An isoleucine sits among arginines and lysines at the binding site of this target, the XRE-family helix-turn-helix domain of a DNA-binding transcriptional regulator from Eubacteriales.

Target sequence: MTKPKWTLAELRKQHEPALTQRELAARLNIPASTIGMYEIGKRVPGLPNARAIARFFGVATDDIFFGPSAHRSQNKP

Our starting minibinder has 89 residues and meets the site with its third and fourth helices.

Starting sequence: SKKEIEKAIEKAFKELMKKFEKANPDLFKEVEKLKASGDASDKEIDKLAEKLTNALMPLGDKEAPKIPKNVQEEVFDKALEKLLLMVLD

Backbone model:
């Protein structure tokens, strides 16, 4: 229905201060490899992790795309 | 220019990956073994991805001064992407 507004990488880089994948991982207690997999779209977070990420950035879960920005609109016709 | 930035990213990425592969031959053997089995669980794949990521981070820290600051993050993002795709594809 709605298009996501941001990729996870965009939210991470827009944060003040900008966060590396390692730093975001530490904040969320999620492995850096898992953050990387979310950003390339090879893993989708389960509901608890998706909610934790959305809460951390202060956005709705549906506003976050878990994948590269080139693929953002491909999953929603 | 945008092309000069992309060229700098590609050069730094290739050099970083060459050093990573040279420094971590046992991890690459683990990747080959996991792919050859054909039945690795998501847990096993994620564990190896974590090992690769944890090995990349100290090398990235060591190599960062050699990489132009304006492209460092993209180089490291690209390197991690490459390593993760090795175990996820």
């Amino acid at each position: 229905m709605t298009k996501p507004k941001w990729t996870l990488a965009e939210l991470r880089k827009q944060h003040e201060p900008a966060l590396t994948q390692r730093e975001l991982a530490a904040r969320l207690n999620i492995p850096a490899s898992t953050i990387g997999m979310y950003e390339i779209g090879k893993r989708v977070p389960g509901l608890p992790n998706a909610r934790a990420i959305a809460r951390f950035f202060g956005v709705a879960t549906d506003d976050i795309f878990f994948g590269p920005s080139a693929h953002r609109s491909q999953n929603k016709p | 220019s945008k092309k000069e930035i992309e060229k700098a990213i590609e050069k730094a990425f290739k050099e970083l990956m060459k050093k990573f592969e040279k420094a971590n031959p046992d991890l690459f053997k683990e990747v080959e073994k996991l792919k050859a089995s054909g039945d690795a669980s998501d847990k096993e794949i994620d564990k190896l991805a974590e090992k690769l990521t944890n090995a990349l981070m100290p090398l990235g820290d060591k190599e960062a001064p050699k990489i132009p600051k304006n492209v460092q993050e993209e180089v490291f993002d690209k390197a991690l992407e490459k390593l993760l795709l090795m175990v996820l594809d």

Every structure here is predicted, and every effect on binding is computed from those structures rather than measured. Each substitution is made in the binder's best version so far, the working design.

## Variant 1: E81A

Q: Could E81A give the binder a tighter hold on the target?

A: Yes, a far tighter hold is predicted. The glutamate on helix 4 rests against target I40, which alanine only grazes. Removing a charge beside a hydrophobic residue might help, but the contacts do not explain so large a gain. E81A enters the working design.

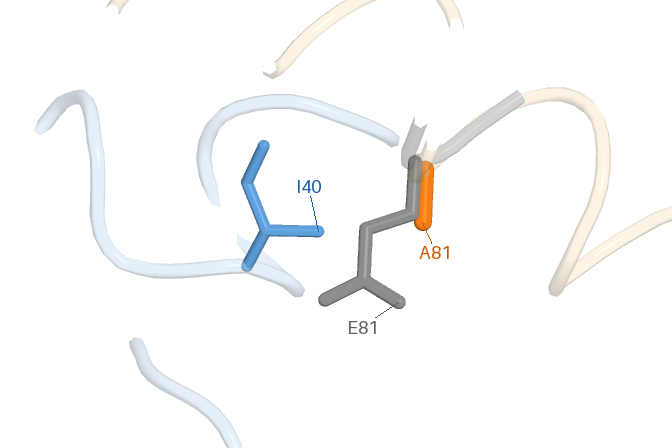
E81A beside target I40, with the old side chain gray, the new one orange and the target's residues blue. Dashes in these pictures mark polar contacts in a single prediction; the text follows the consensus of the predictions, so the two can differ.

## Variant 2: E73M

Q: Is the E73M variant worse at binding than the working design?

A: No, it is predicted to be better. This helix 4 position gives up a salt bridge to target R12, keeps touching K13 and gains the loop residues A18, L19 and T20. The broader packing of flexible, nonpolar methionine seems to outweigh the lost charge pair. We keep E73M.

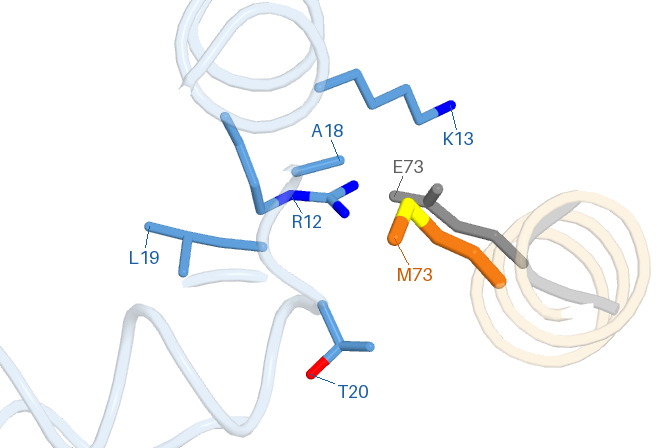
E73M with target R12, K13, A18, L19 and T20.

## Variant 3: E74Q

Q: Is E74Q expected to be affinity-enhancing or affinity-reducing?

A: It is expected to be strongly reducing. In the working design, E74 on helix 4 forms a salt bridge with target K13. With glutamine, similar in size but neutral, the binder cannot be placed reliably, which suggests that the charge matters. E74 stays.

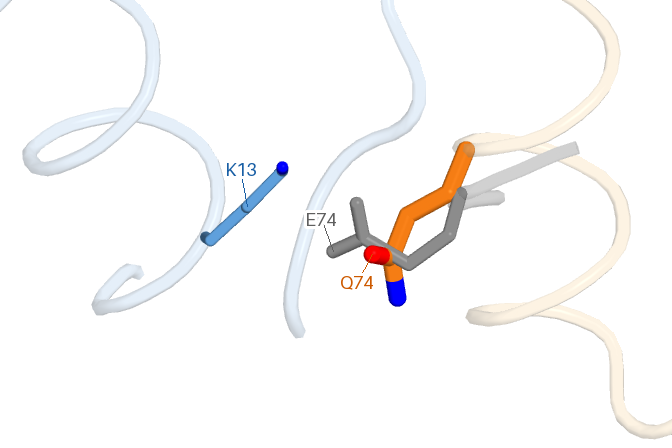
E74Q, laid onto the earlier design's pose, with target K13.

## Variant 4: E74I

Q: Would E74I be a step backward for this binder?

A: Yes, predicted binding worsens greatly. Isoleucine cannot form the salt bridge to target K13, and again no trustworthy arrangement emerges. A hydrophobic side chain appears to be no replacement for the acid, so we discard it.

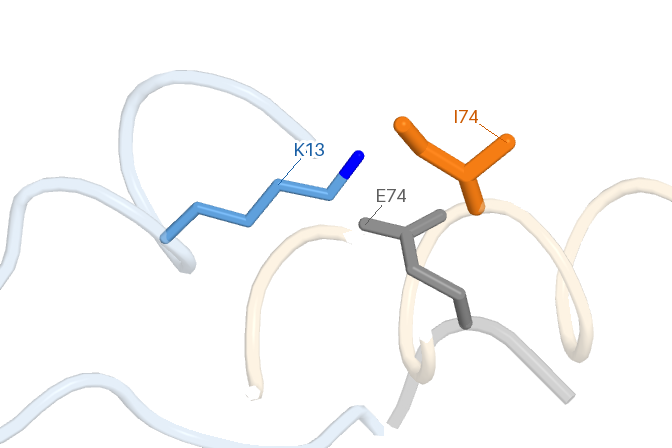
E74I with target K13.

## Variant 5: M57E

Q: Could M57E tighten the binder's hold?

A: No, the modelled hold stays similar. Methionine on helix 3 lies against target R22, with a backbone hydrogen bond to it. Glutamate keeps the packing and exchanges that bond for a salt bridge, apparently an even trade. M57 remains.

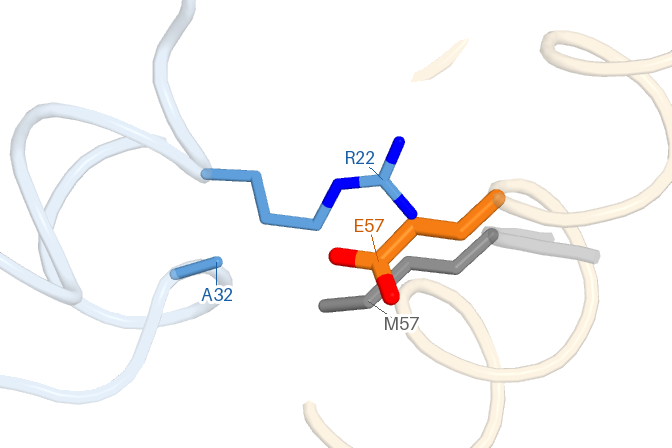
M57E with target R22 and A32.

## Variant 6: P58K

Q: Does the P58K variant bind less well than the working design?

A: No, it is computed to bind better. Proline only brushes target R22, and lysine makes no lasting target contact, so the contacts offer no explanation. Perhaps helix 3 benefits from losing proline, which lacks a backbone hydrogen bond donor. P58K is carried forward.

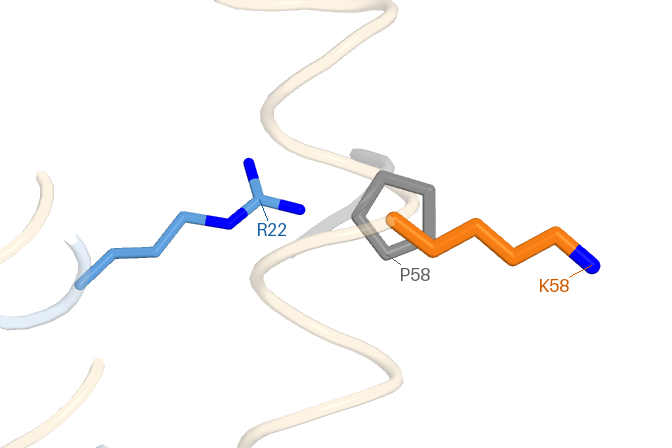
P58K with target R22.

## Variant 7: F76I

Q: Should we expect F76I to enhance affinity or reduce it?

A: We expect neither. Phenylalanine and isoleucine at this helix 4 position both just skim target Q21, so the ring probably adds little to the interface. We retain F76.

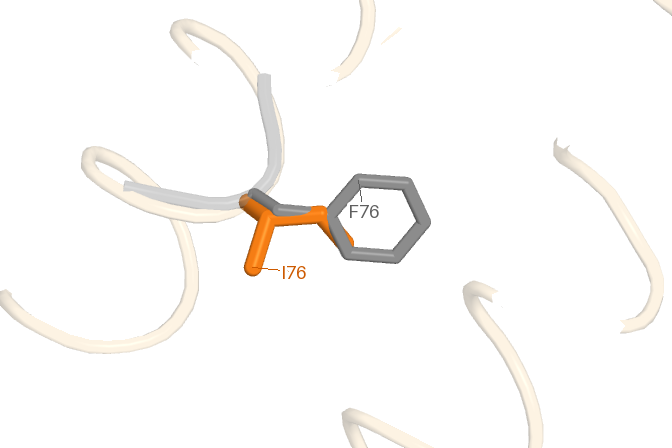
F76I, with no target residue close enough to be drawn.

## Variant 8: D61Q

Q: Would D61Q set this binder back?

A: No, the prediction is more like standing still. The aspartate on helix 3 forms a salt bridge with target R22, whereas glutamine hardly reaches it. That bridge looks dispensable, though without a gain D61 stays.

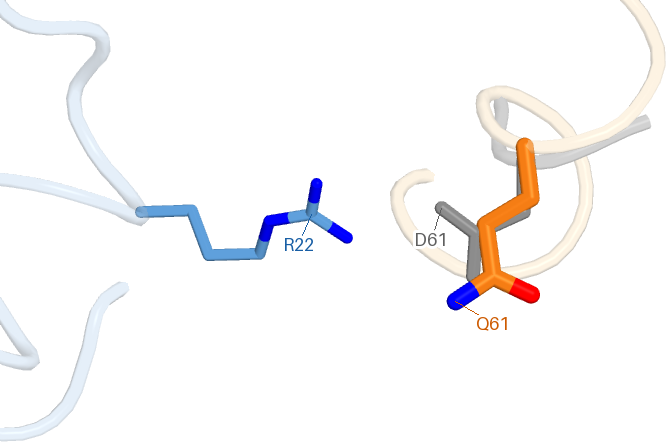
D61Q with target R22.

## Variant 9: E74D

Q: Could E74D give the binder a firmer grip?

A: No, the predicted grip is similar. Aspartate is one carbon shorter but preserves the salt bridge to target K13. Set beside the two neutral replacements, this suggests that charge matters more here than length. The working design keeps E74.

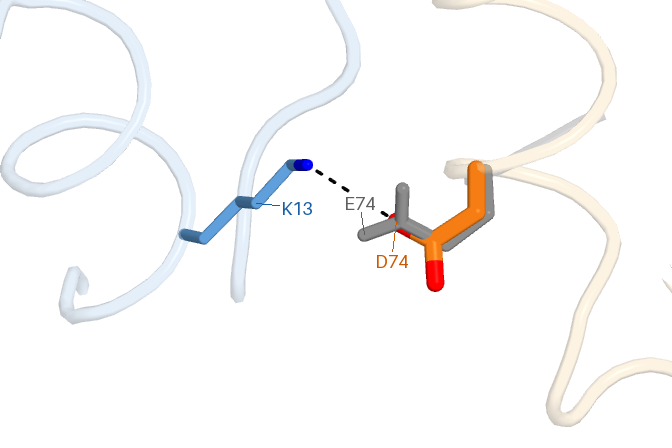
E74D with target K13.

## Variant 10: L85R

Q: Is the L85R variant a poorer binder than the working design?

A: No, they are predicted to be comparable. Leucine on helix 4 contacts target I40 and K42, while arginine keeps only I40. Its hydrocarbon stem may stand in for part of the leucine. L85 remains.

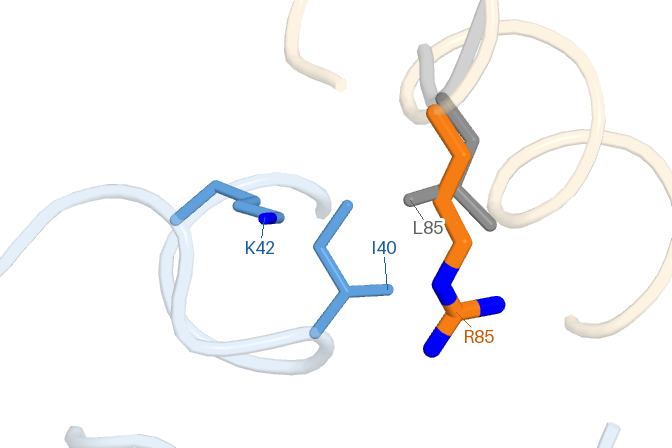
L85R with target I40 and K42.

## Variant 11: A49K

Q: Is A49K expected to raise affinity or lower it?

A: It is expected to lower it sharply. Alanine on helix 3 lightly touches target S33, and with lysine the binder has no dependable placement. Crowding or repulsion from the positively charged site could be responsible, but we cannot tell which. A49 stays.

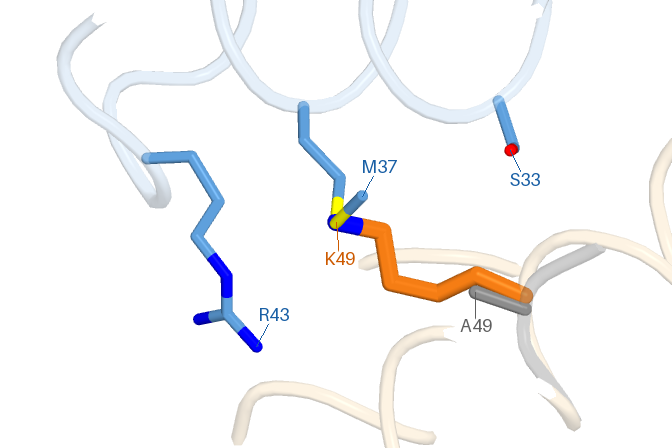
A49K, laid onto the earlier design's pose, with target S33, M37 and R43.

## Variant 12: M73I

Q: Would M73I be a step backward?

A: No, modelled binding stays about level. Isoleucine still sits against target K13 and A18 but loses L19 and T20, so those two contacts seem optional. We keep methionine.

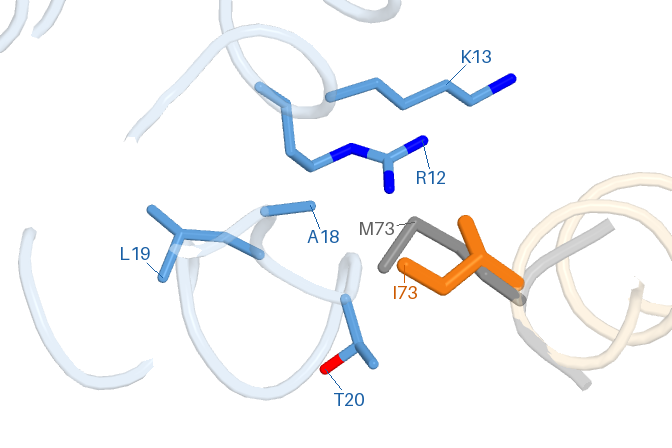
M73I with target R12, K13, A18, L19 and T20.

## Variant 13: L80I

Q: Could L80I strengthen the hold on the target?

A: No, the computed hold is much the same. Leucine on helix 4 grazes target Q21, A32 and G36. Isoleucine settles against Q21 alone, while binder M57 gains contact with target A32. The packing shifts without evident benefit, and L80 stays.

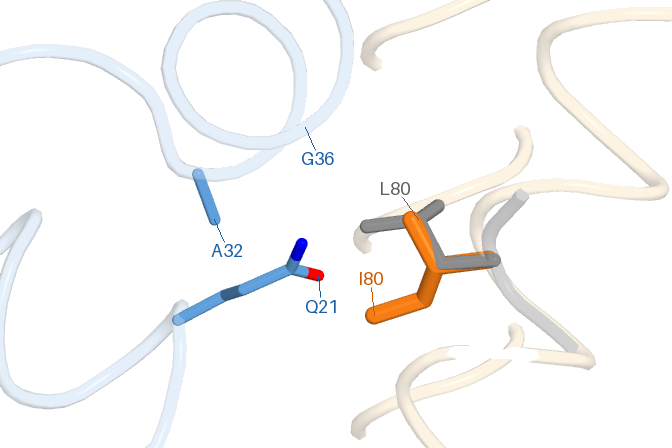
L80I with target Q21, A32 and G36.

## Variant 14: A81E

Q: Is the A81E variant worse at binding than the working design?

A: No, the predictions are comparable. Restoring glutamate turns a light touch on target I40 back into packing, yet the large gain from E81A is not undone. The contacts leave this unexplained. Alanine's advantage may depend on the rest of the binder, which now carries E73M/P58K. A81 remains.

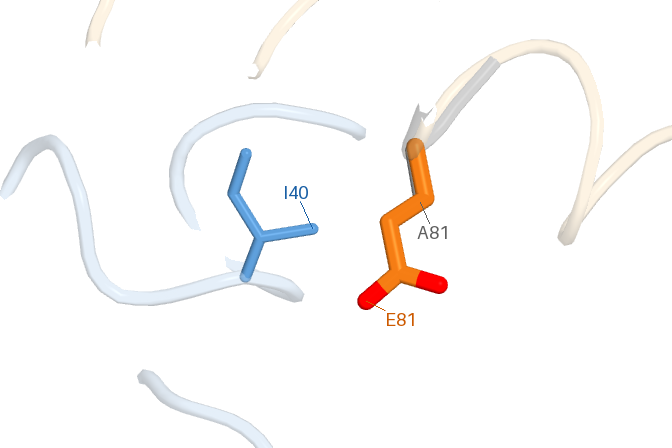
A81E with target I40.

## Variant 15: D77M

Q: Do we expect D77M to enhance or reduce affinity?

A: We expect a reduction. The aspartate on helix 4 forms salt bridges with target R12 and K13, despite the like charge of target E39 nearby. Methionine merely leans on K13, and binder M73 loses its own contact with that lysine. These losses probably outweigh any relief from repulsion, and we retain D77.

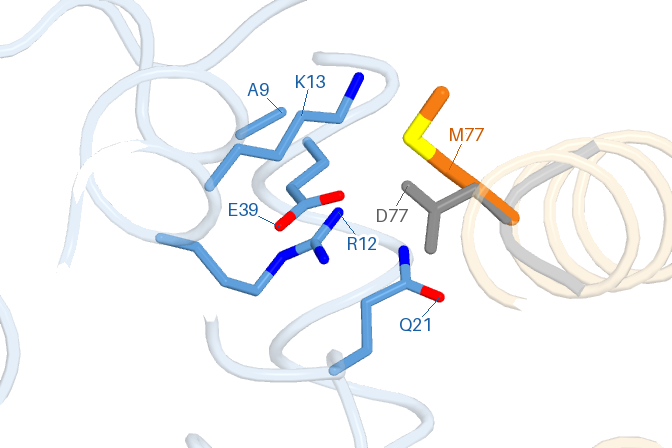
D77M with target A9, R12, K13, Q21 and E39.

## Variant 16: M73W

Q: Would M73W move this binder backward?

A: Yes, predicted binding becomes far worse. Tryptophan keeps target A18, L19 and T20 but loses K13, which glutamate, methionine and isoleucine all contact from this position. The bulky, rigid ring may fit poorly here. M73 stays.

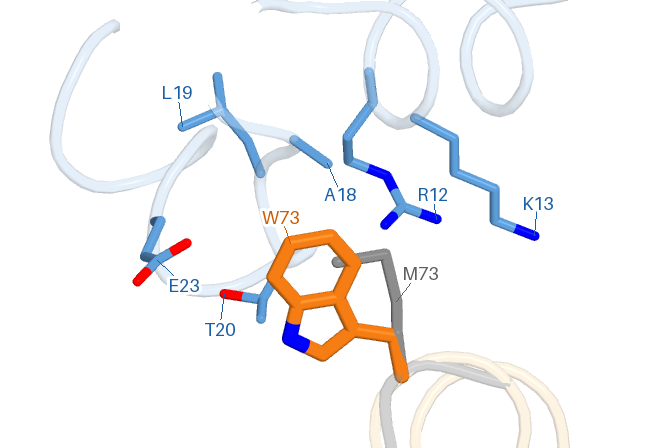
M73W with target R12, K13, A18, L19, T20 and E23.

## What the target wants

The best design overall is P58K/E73M/E81A, predicted to bind far better than the start, with a confidently modelled interface.

Final sequence: SKKEIEKAIEKAFKELMKKFEKANPDLFKEVEKLKASGDASDKEIDKLAEKLTNALMKLGDKEAPKIPKNVQMEVFDKALAKLLLMVLD

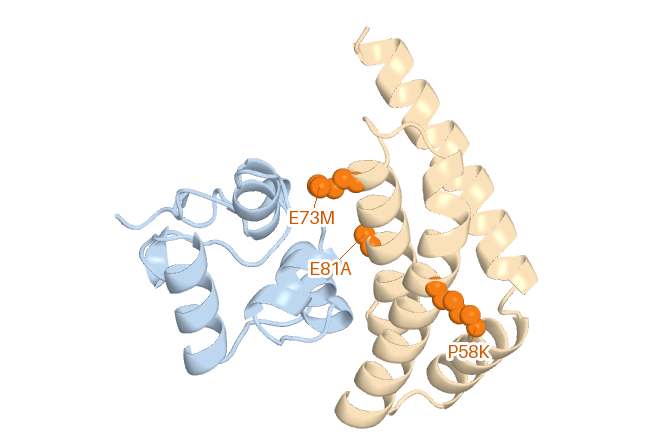
The whole final complex, with the target pale blue, the binder pale orange and side chains that differ from the start as orange spheres.

The predictions favor acids on helix 4 facing the target's R12 and K13: glutamate or aspartate at binder position 74, and aspartate at 77. Beside them, position 73 favors a medium-sized nonpolar residue, methionine or isoleucine, that reaches target K13 and A18. In the binder, lysine is preferred to proline at 58, while alanine's benefit at 81 appears conditional. Positions 57, 61, 76, 80 and 85 each tolerate the one substitution tried.

Binder L84, L85 and L88 cover the target patch around M37 and I40, and binder T53 meets target A32 and S33. Binder D46 and D89 pair with target R43 and K42, respectively. Of these binder residues only L85 is varied, so the importance of the others is untested.

The predictions argue against removing the negative charge at binder position 74 or 77, placing tryptophan at 73, or replacing the small alanine at 49 with lysine.